The target was the DUF732 domain-containing protein from Mycobacterium fragae.

Target sequence: MVAGIWLAPIAHADPQDQPFLSFLAEHNVGGDANTAIRAAHIACAQFTDGLPTSTVEAIVARQVPAVGGDRYWIMAGARQFYCPN

Starting antibody Fv, with heavy (HC) and light (LC) chains each numbered sequentially: VH: EVQLQESGPSLVKPSQTLSLTCSVTGDSLTRTSWSWIRKFPGNKLEYMGYIGTSGRTYYHPSLKSRISITRDTSKNQYYLQLNSVTTEDTATYYCARGDLAYWGQGTSVTVSS VL: DIVLTQSPATLSVTPGDSVSLSCRASQSVSKYLHWYQQKSHESPRLLIKYATELASGIPSRFSGSGSGTDFTLSINSVETEDFGMYFCQQDYESPKTFGGGTKLEIK

The two are predicted to dock like this:
Amino acid sequence: MVAGIWLAPIAHADPQDQPFLSFLAEHNVGGDANTAIRAAHIACAQFTDGLPTSTVEAIVARQVPAVGGDRYWIMAGARQFYCPN
Amino acid sequence: EVQLQESGPSLVKPSQTLSLTCSVTGDSLTRTSWSWIRKFPGNKLEYMGYIGTSGRTYYHPSLKSRISITRDTSKNQYYLQLNSVTTEDTATYYCARGDLAYWGQGTSVTVSS
Amino acid sequence: DIVLTQSPATLSVTPGDSVSLSCRASQSVSKYLHWYQQKSHESPRLLIKYATELASGIPSRFSGSGSGTDFTLSINSVETEDFGMYFCQQDYESPKTFGGGTKLEIK
């Protein structure tokens, strides 16, 4: 049962995860924290590959549909806390 | 605090290559993207391009045939090369972090015979 | 390229006046519009990000509004240190582009 937790990367928890999630809470973004963090990293991978913001929005919407309209704040938080771009 | 500093020649002859260096302290070139911008006489700003965390580059379409942006992560420096310059490339050149929140002081480059 | 048109080109004012500077985009940039100040012999300084958010260390007399294609930078009670150039910049589509600038000068 708990083996899956130990097989996840030892949380070398990004020190930015806490301020990122606090930022989302300030903007009334709820839901699953891990989904939001994953969406933020997908966004950052695209931003650092040079994709324009409009394209990154479309990719996040397609790859992490569960975040819905919250993707705006998730992408803003990604740029502020994970990949200033 | 993040600091950027441009260096390179202030005078370049037409048809030559303009080469500039940006030295970065207080941040890492591998953390985010890093940009070159220039300001022409008359206060027009042009975003020239960037180099991303993976080393991938983006170049303004009007410069794409002449521009190269490279880096040396061990020195925490990145570079601009602009080939085949003309007097229309006379400008102040800035390096800046990808979010354009931190800029170098700028270096004035004149292209003249 | 997304063209940003700033107006007026020059604003002549007396310290203490309140002013508004316009930036219009040729197509929607959503809220991805930022404002910079550049004084003579200095580098650009970020004032407002994402149309409305005051950048760190910027006095509260600066504010921004707008979304889509029409954006405004407002300065409530201009101070002598505020004279200089003001640029808008979008990062919604590549290439990133700047407006032509508004010069704020003493009357």

Nothing was measured; all structures and effects on binding were computed predictions.

## Mutant 1

HC S33→E replaced a hydrogen-bond partner of target N85, and LC Y32→P removed a ring lying against target T53, Y72 and R79. The pair was flagged for a possible large affinity loss. No reliable pose emerged; lost packing or the added charge may have been responsible.

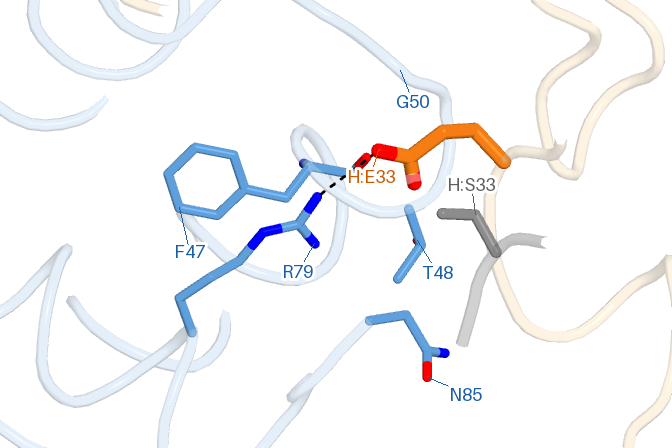
HC S33→E, with the old side chain gray, the new one orange, and target residues including T48 and N85 blue. Here and below, any dashes link polar atoms that lie close in one sampled model; the description keeps to bonds found in a majority of the models.

## Mutant 2

HC S54→G and LC S94→Y altered marginal contacts, while LC Y32→H and Y92→L replaced tyrosines flanking target T53. Predicted binding fell far below that of the template, still the starting design. The complex could not be placed with confidence, but losing both tyrosines plausibly loosened the packing.

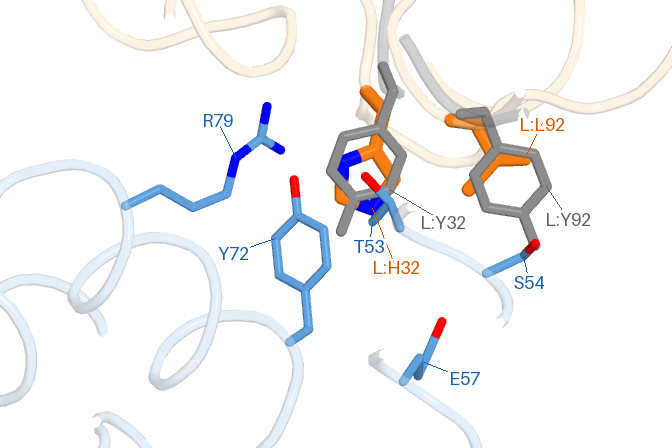
LC Y92→L and Y32→H with target T53, S54, Y72 and R79.

## Mutant 3

LC D91→T removed a salt bridge to target R79, and HC R56→H changed a contact with target D49. HC G52→N and LC E53→F altered residues grazing target T48 and W73, respectively. Binding probably deteriorated sharply. The geometry was uncertain, though both charged target residues may have lost a complementary neighbor.

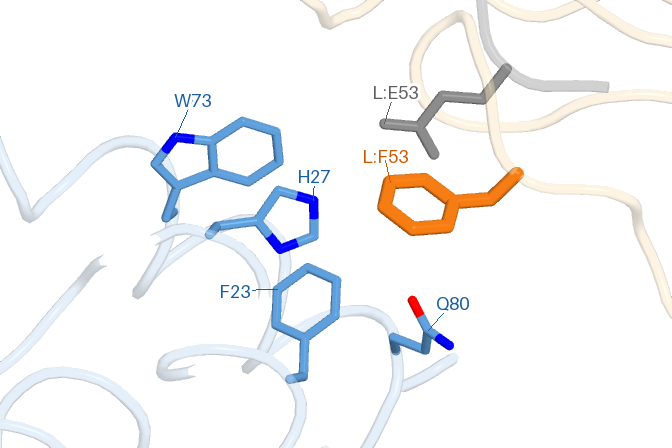
LC E53→F with target F23, H27, W73 and Q80.

## Mutant 4

HC R56→K kept the charge beside target D49, while LC D91→L and Y92→G replaced residues whose backbones bonded to target T53. These mutations were predicted to hinder binding severely. No dependable pose was found; glycine may have made this LC loop too flexible.

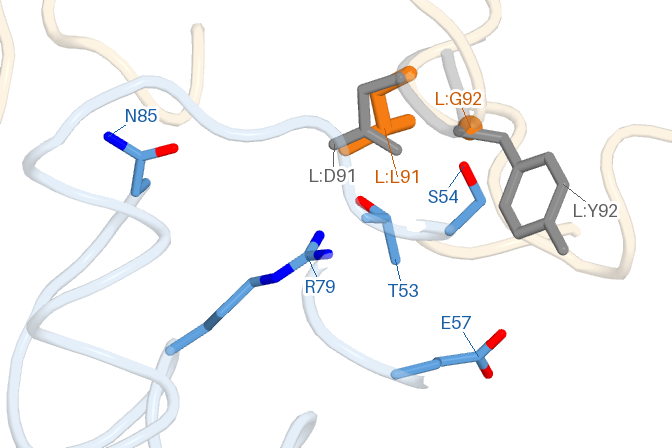
LC Y92→G and D91→L, overlaid on the template pose, with target T53, S54 and R79.

## Mutant 5

LC Y92→D put an acid in place of the ring against target T53 and S54, and LC S94→M lengthened a residue brushing target P52. A possible large drop in affinity was flagged. The new contacts were unresolved, but aspartate could hardly have covered the same surface as the ring.

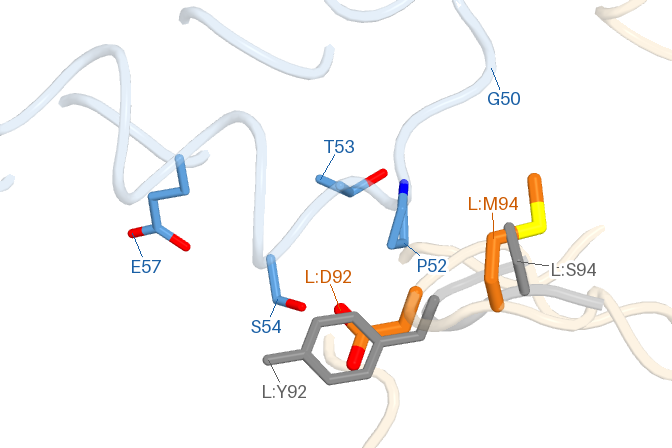
LC Y92→D and S94→M with target P52, T53 and S54.

## Mutant 6

HC G98→K enlarged a residue just reaching target N85, and HC D99→H replaced one resting on target P84 and N85. Computed binding placed this mutant below the template. Without a trustworthy pose, crowding at the target's C-terminus remained a conjecture.

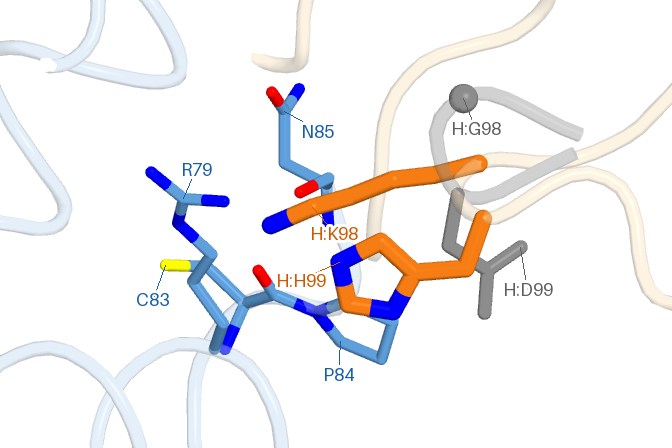
HC G98→K and D99→H, overlaid on the template pose, with target P84 and N85.

## Mutant 7

HC T53→N and R56→L changed contacts with target T48 and D49, while HC G98→N and D99→L changed the loop facing target N85. Binding likely became much weaker. With two loops altered and no settled pose, the cause could not be located.

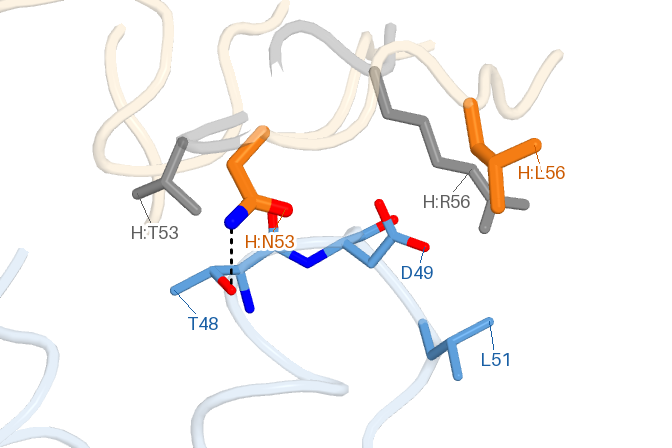
HC T53→N and R56→L with target T48, D49 and L51.

## Mutant 8

HC R31→L and D99→L replaced charged neighbors of target P84. HC Y50→H changed a hydrogen-bond partner of the target G50 backbone, and LC Y32→R replaced the ring beside target R79. The set was expected to impair binding greatly. Repulsion from target R79 was conceivable, although no credible structure was obtained.

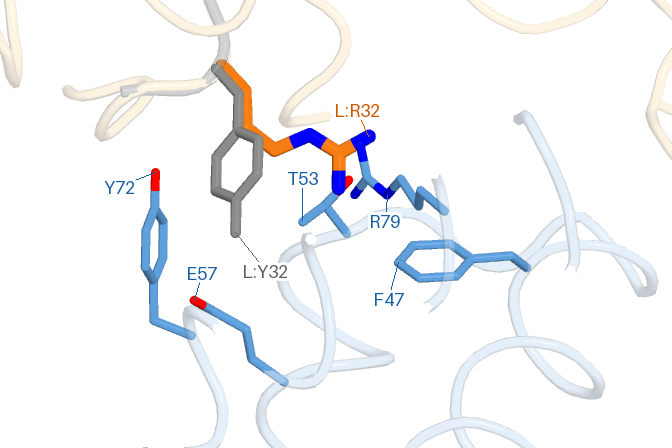
LC Y32→R, overlaid on the template pose, with target T53, Y72 and R79.

## Mutant 9

LC D91→T, Y92→V and S94→P rewrote the loop along target P52 to S54, and HC R97→Q changed a faint contact with target P84. The prediction flagged a steep affinity loss. The pose was indeterminate; branched residues and proline might have distorted the loop's hydrogen-bonding backbone.

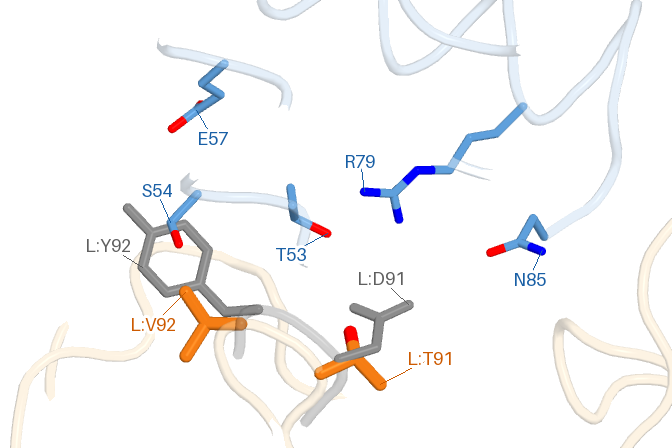
LC Y92→V and D91→T, overlaid on the template pose, with target T53, S54 and R79.

## Mutant 10

HC T53→V removed a hydroxyl beside target T48, and LC D91→G removed the carboxylate paired with target R79. Modelled binding ranked below the template's. Contacts could not be assigned, but the missing salt bridge or a looser loop may have contributed.

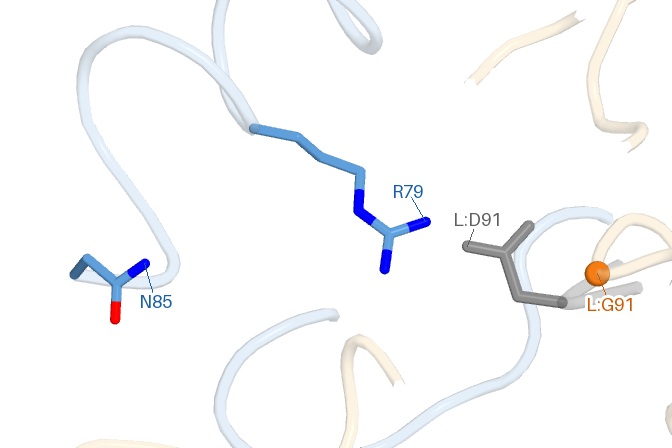
LC D91→G with target R79 and N85.

## Mutant 11

HC Y50→S and T53→A shortened residues touching target G50 and T48, respectively. LC Y92→H changed the ring against target T53 and S54, and HC D27→S altered a residue without steady contact. Binding probably improved, and this mutant became the template.

The pose shifted. HC A53 sat against target T48, its backbone hydrogen-bonding to target T48 and D49, which suggested that a smaller side chain allowed a closer approach. LC H92 bonded to target S54 through its backbone. HC R31 and T32 gained contact with target N85, which HC S27 only skimmed. HC S50 had no steady partner, HC T32 and S33 lost their bonds to target P84 and N85, and HC D99 left target P84. No single mutation could be credited.

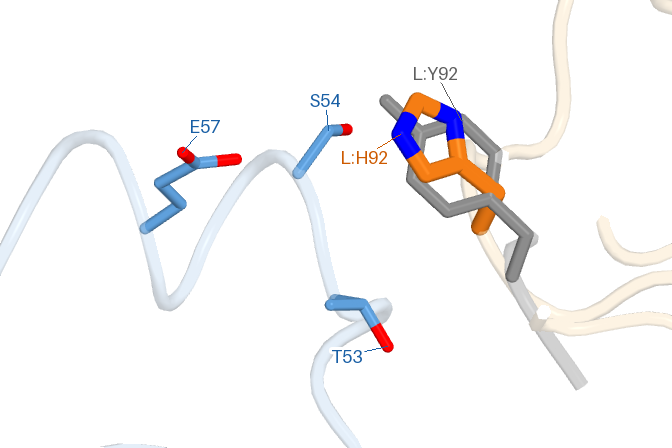
LC Y92→H with target T53, S54 and E57.

## Mutant 12

HC S27→I and R31→N changed residues near target N85, and HC A53→L enlarged the alanine against target T48. The combination was predicted to hinder binding. In a different pose, HC N31 met target P19, HC L53 met target F81 and Y82, and HC I27 made no lasting contact. Leucine may not have fitted the earlier site.

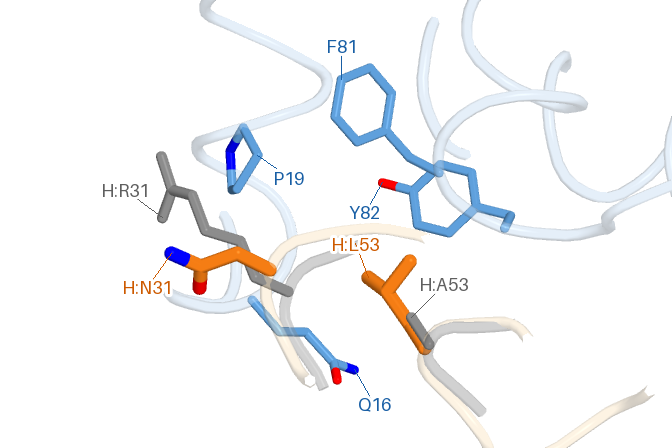
HC A53→L and R31→N with target P19, F81 and Y82, the template overlaid on the mutant pose.

## Mutant 13

HC A53→T restored threonine beside target T48. HC S27→L, HC R56→V and LC E93→Y changed light contacts around target N85, D49 and P52, respectively. The mutant was flagged for a possible major affinity loss. No pose was convincing; threonine was perhaps too bulky for the shifted interface.

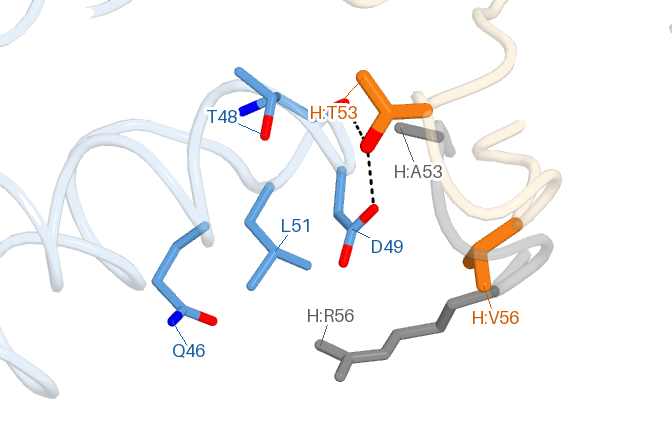
HC A53→T and R56→V with target T48, D49 and L51.

## Mutant 14

HC R31→L and A53→H replaced hydrogen-bond partners of target N85 and T48. LC Y32→L removed the ring against target T53 and Y72, and LC K96→S changed a residue lacking stable contact. Predicted binding fell below the template's.

The antibody docked differently, with HC H53 bonding to target D14 and touching target Q16 and Y82. LC L32 met target Y72 and A76, while HC L31 and LC S96 hardly engaged. Bulk at HC 53 was again a plausible cause.

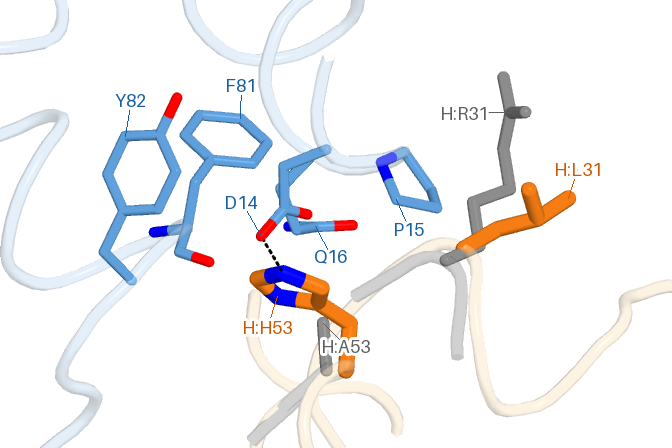
HC A53→H and R31→L with target D14, Q16 and Y82, the template overlaid on the mutant pose.

## Mutant 15

HC R56→Y replaced a residue that only grazed target D49 and L51, and LC S94→D one that scarcely reached target P52. Binding probably improved greatly, and both mutations entered the template.

HC Y56 now lay against target D49 and L51, and LC D94 against target P52. HC S33 and LC H92 gained packing with target D49 and S54, respectively, and LC K96 bonded to the target G50 backbone. A flat ring may have covered this turn better than flexible arginine, although the two mutations were not tested apart.

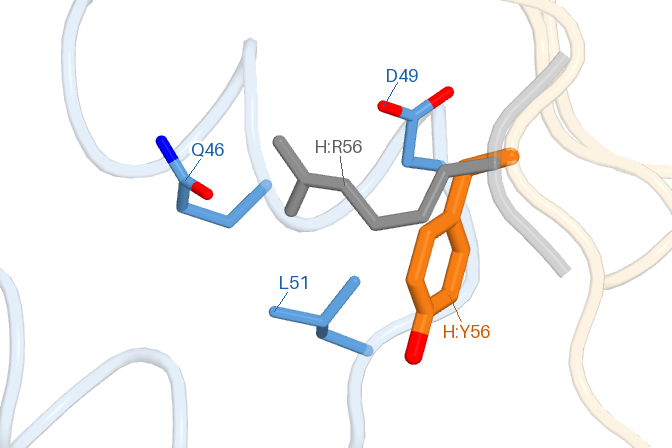
HC R56→Y with target Q46, D49 and L51.

## Mutant 16

HC S33→Y and G52→S enlarged residues beside target T48 and D49, and LC D94→E lengthened the acid against target P52. The changes were expected to hinder binding severely. No clear pose resulted; added bulk may have disrupted the backbone bond between HC S33 and target T48.

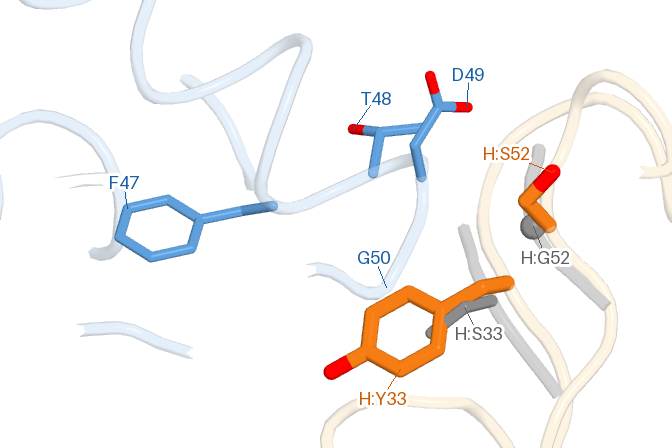
HC S33→Y and G52→S with target F47, T48, D49 and G50.

## Mutant 17

HC S50→Y and LC T52→N changed residues without steady contacts, and LC Y32→F removed the hydroxyl from the ring against target T53 and Y72. A possible affinity gain was flagged, and this mutant became the template.

HC Y50 regained its packing and hydrogen bond at target G50, a plausible but unisolated source of the gain. LC F32 kept both contacts, suggesting that the hydroxyl was dispensable, and LC N52 stayed uninvolved. LC H92 gained a bond to target T53, while HC S33 lost its packing with target D49.

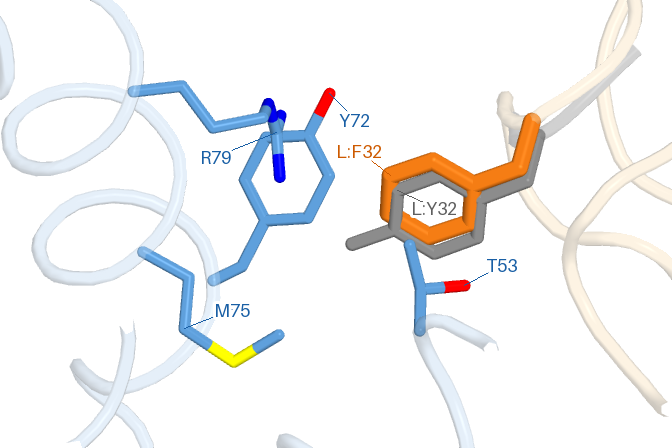
LC Y32→F with target T53, Y72, M75 and R79.

## Mutant 18

HC Y50→R replaced the ring at target G50, HC G55→S altered a slight contact with target D49, and HC R97→K changed a residue resting on target N85. Computed binding dropped far below the template's.

HC R50 bonded to the backbones of target D49 and G50, and HC S33 regained packing with target D49, but HC S55 disengaged. HC K97 hardly reached target N85, and HC R31 and T32 lost their hold on it. That loss may have outweighed the added contacts.

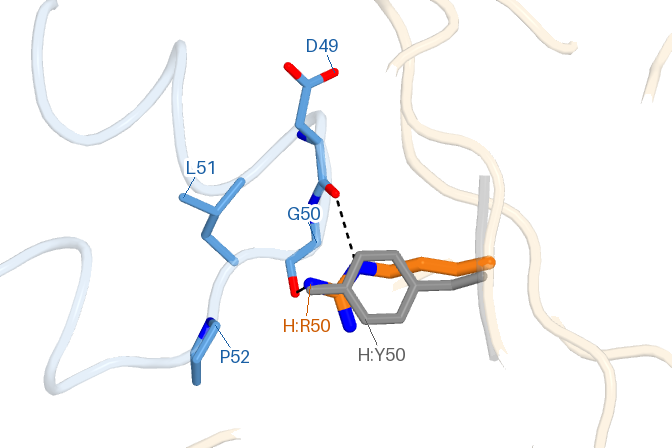
HC Y50→R with target D49, G50, L51 and P52.

## Final design

Mutant 17 was the best overall, with predicted binding far better than the start. It carried HC D27→S, T53→A and R56→Y, and LC Y32→F, T52→N, Y92→H and S94→D.

Final sequence: VH: EVQLQESGPSLVKPSQTLSLTCSVTGSSLTRTSWSWIRKFPGNKLEYMGYIGASGYTYYHPSLKSRISITRDTSKNQYYLQLNSVTTEDTATYYCARGDLAYWGQGTSVTVSS VL: DIVLTQSPATLSVTPGDSVSLSCRASQSVSKFLHWYQQKSHESPRLLIKYANELASGIPSRFSGSGSGTDFTLSINSVETEDFGMYFCQQDHEDPKTFGGGTKLEIK

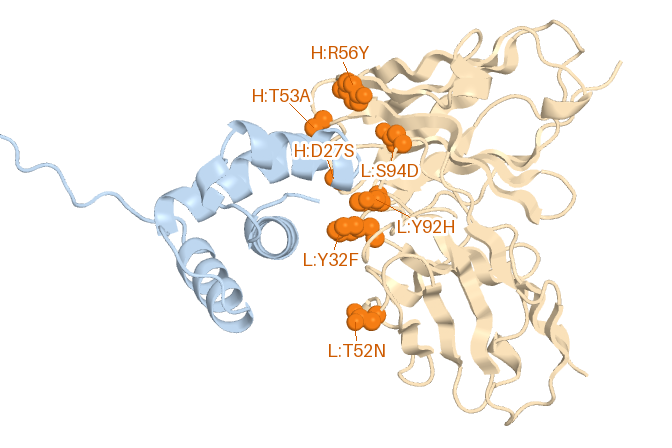
The final complex, with the target pale blue, the binder pale orange and side chains differing from the start as orange spheres.

The predictions favored a binder that followed target T48 to S54 with backbone hydrogen bonds and close packing. This meant small residues at HC 33 and 53, tyrosines at HC 50 and 56 over target D49 to L51, and LC D91, H92, D94 and K96 along target G50 to S54. On the flanks, they favored a phenyl ring at LC 32 against target T53 and Y72, LC Y50 against target R79, and arginines at HC 31 and 97 beside target N85.

Disfavored mutants added bulk at HC 33 or 53, removed the ring at LC 32 or 92, replaced LC D91, or loosened contact with target N85. Because every mutant combined several mutations, these preferences remained inferences.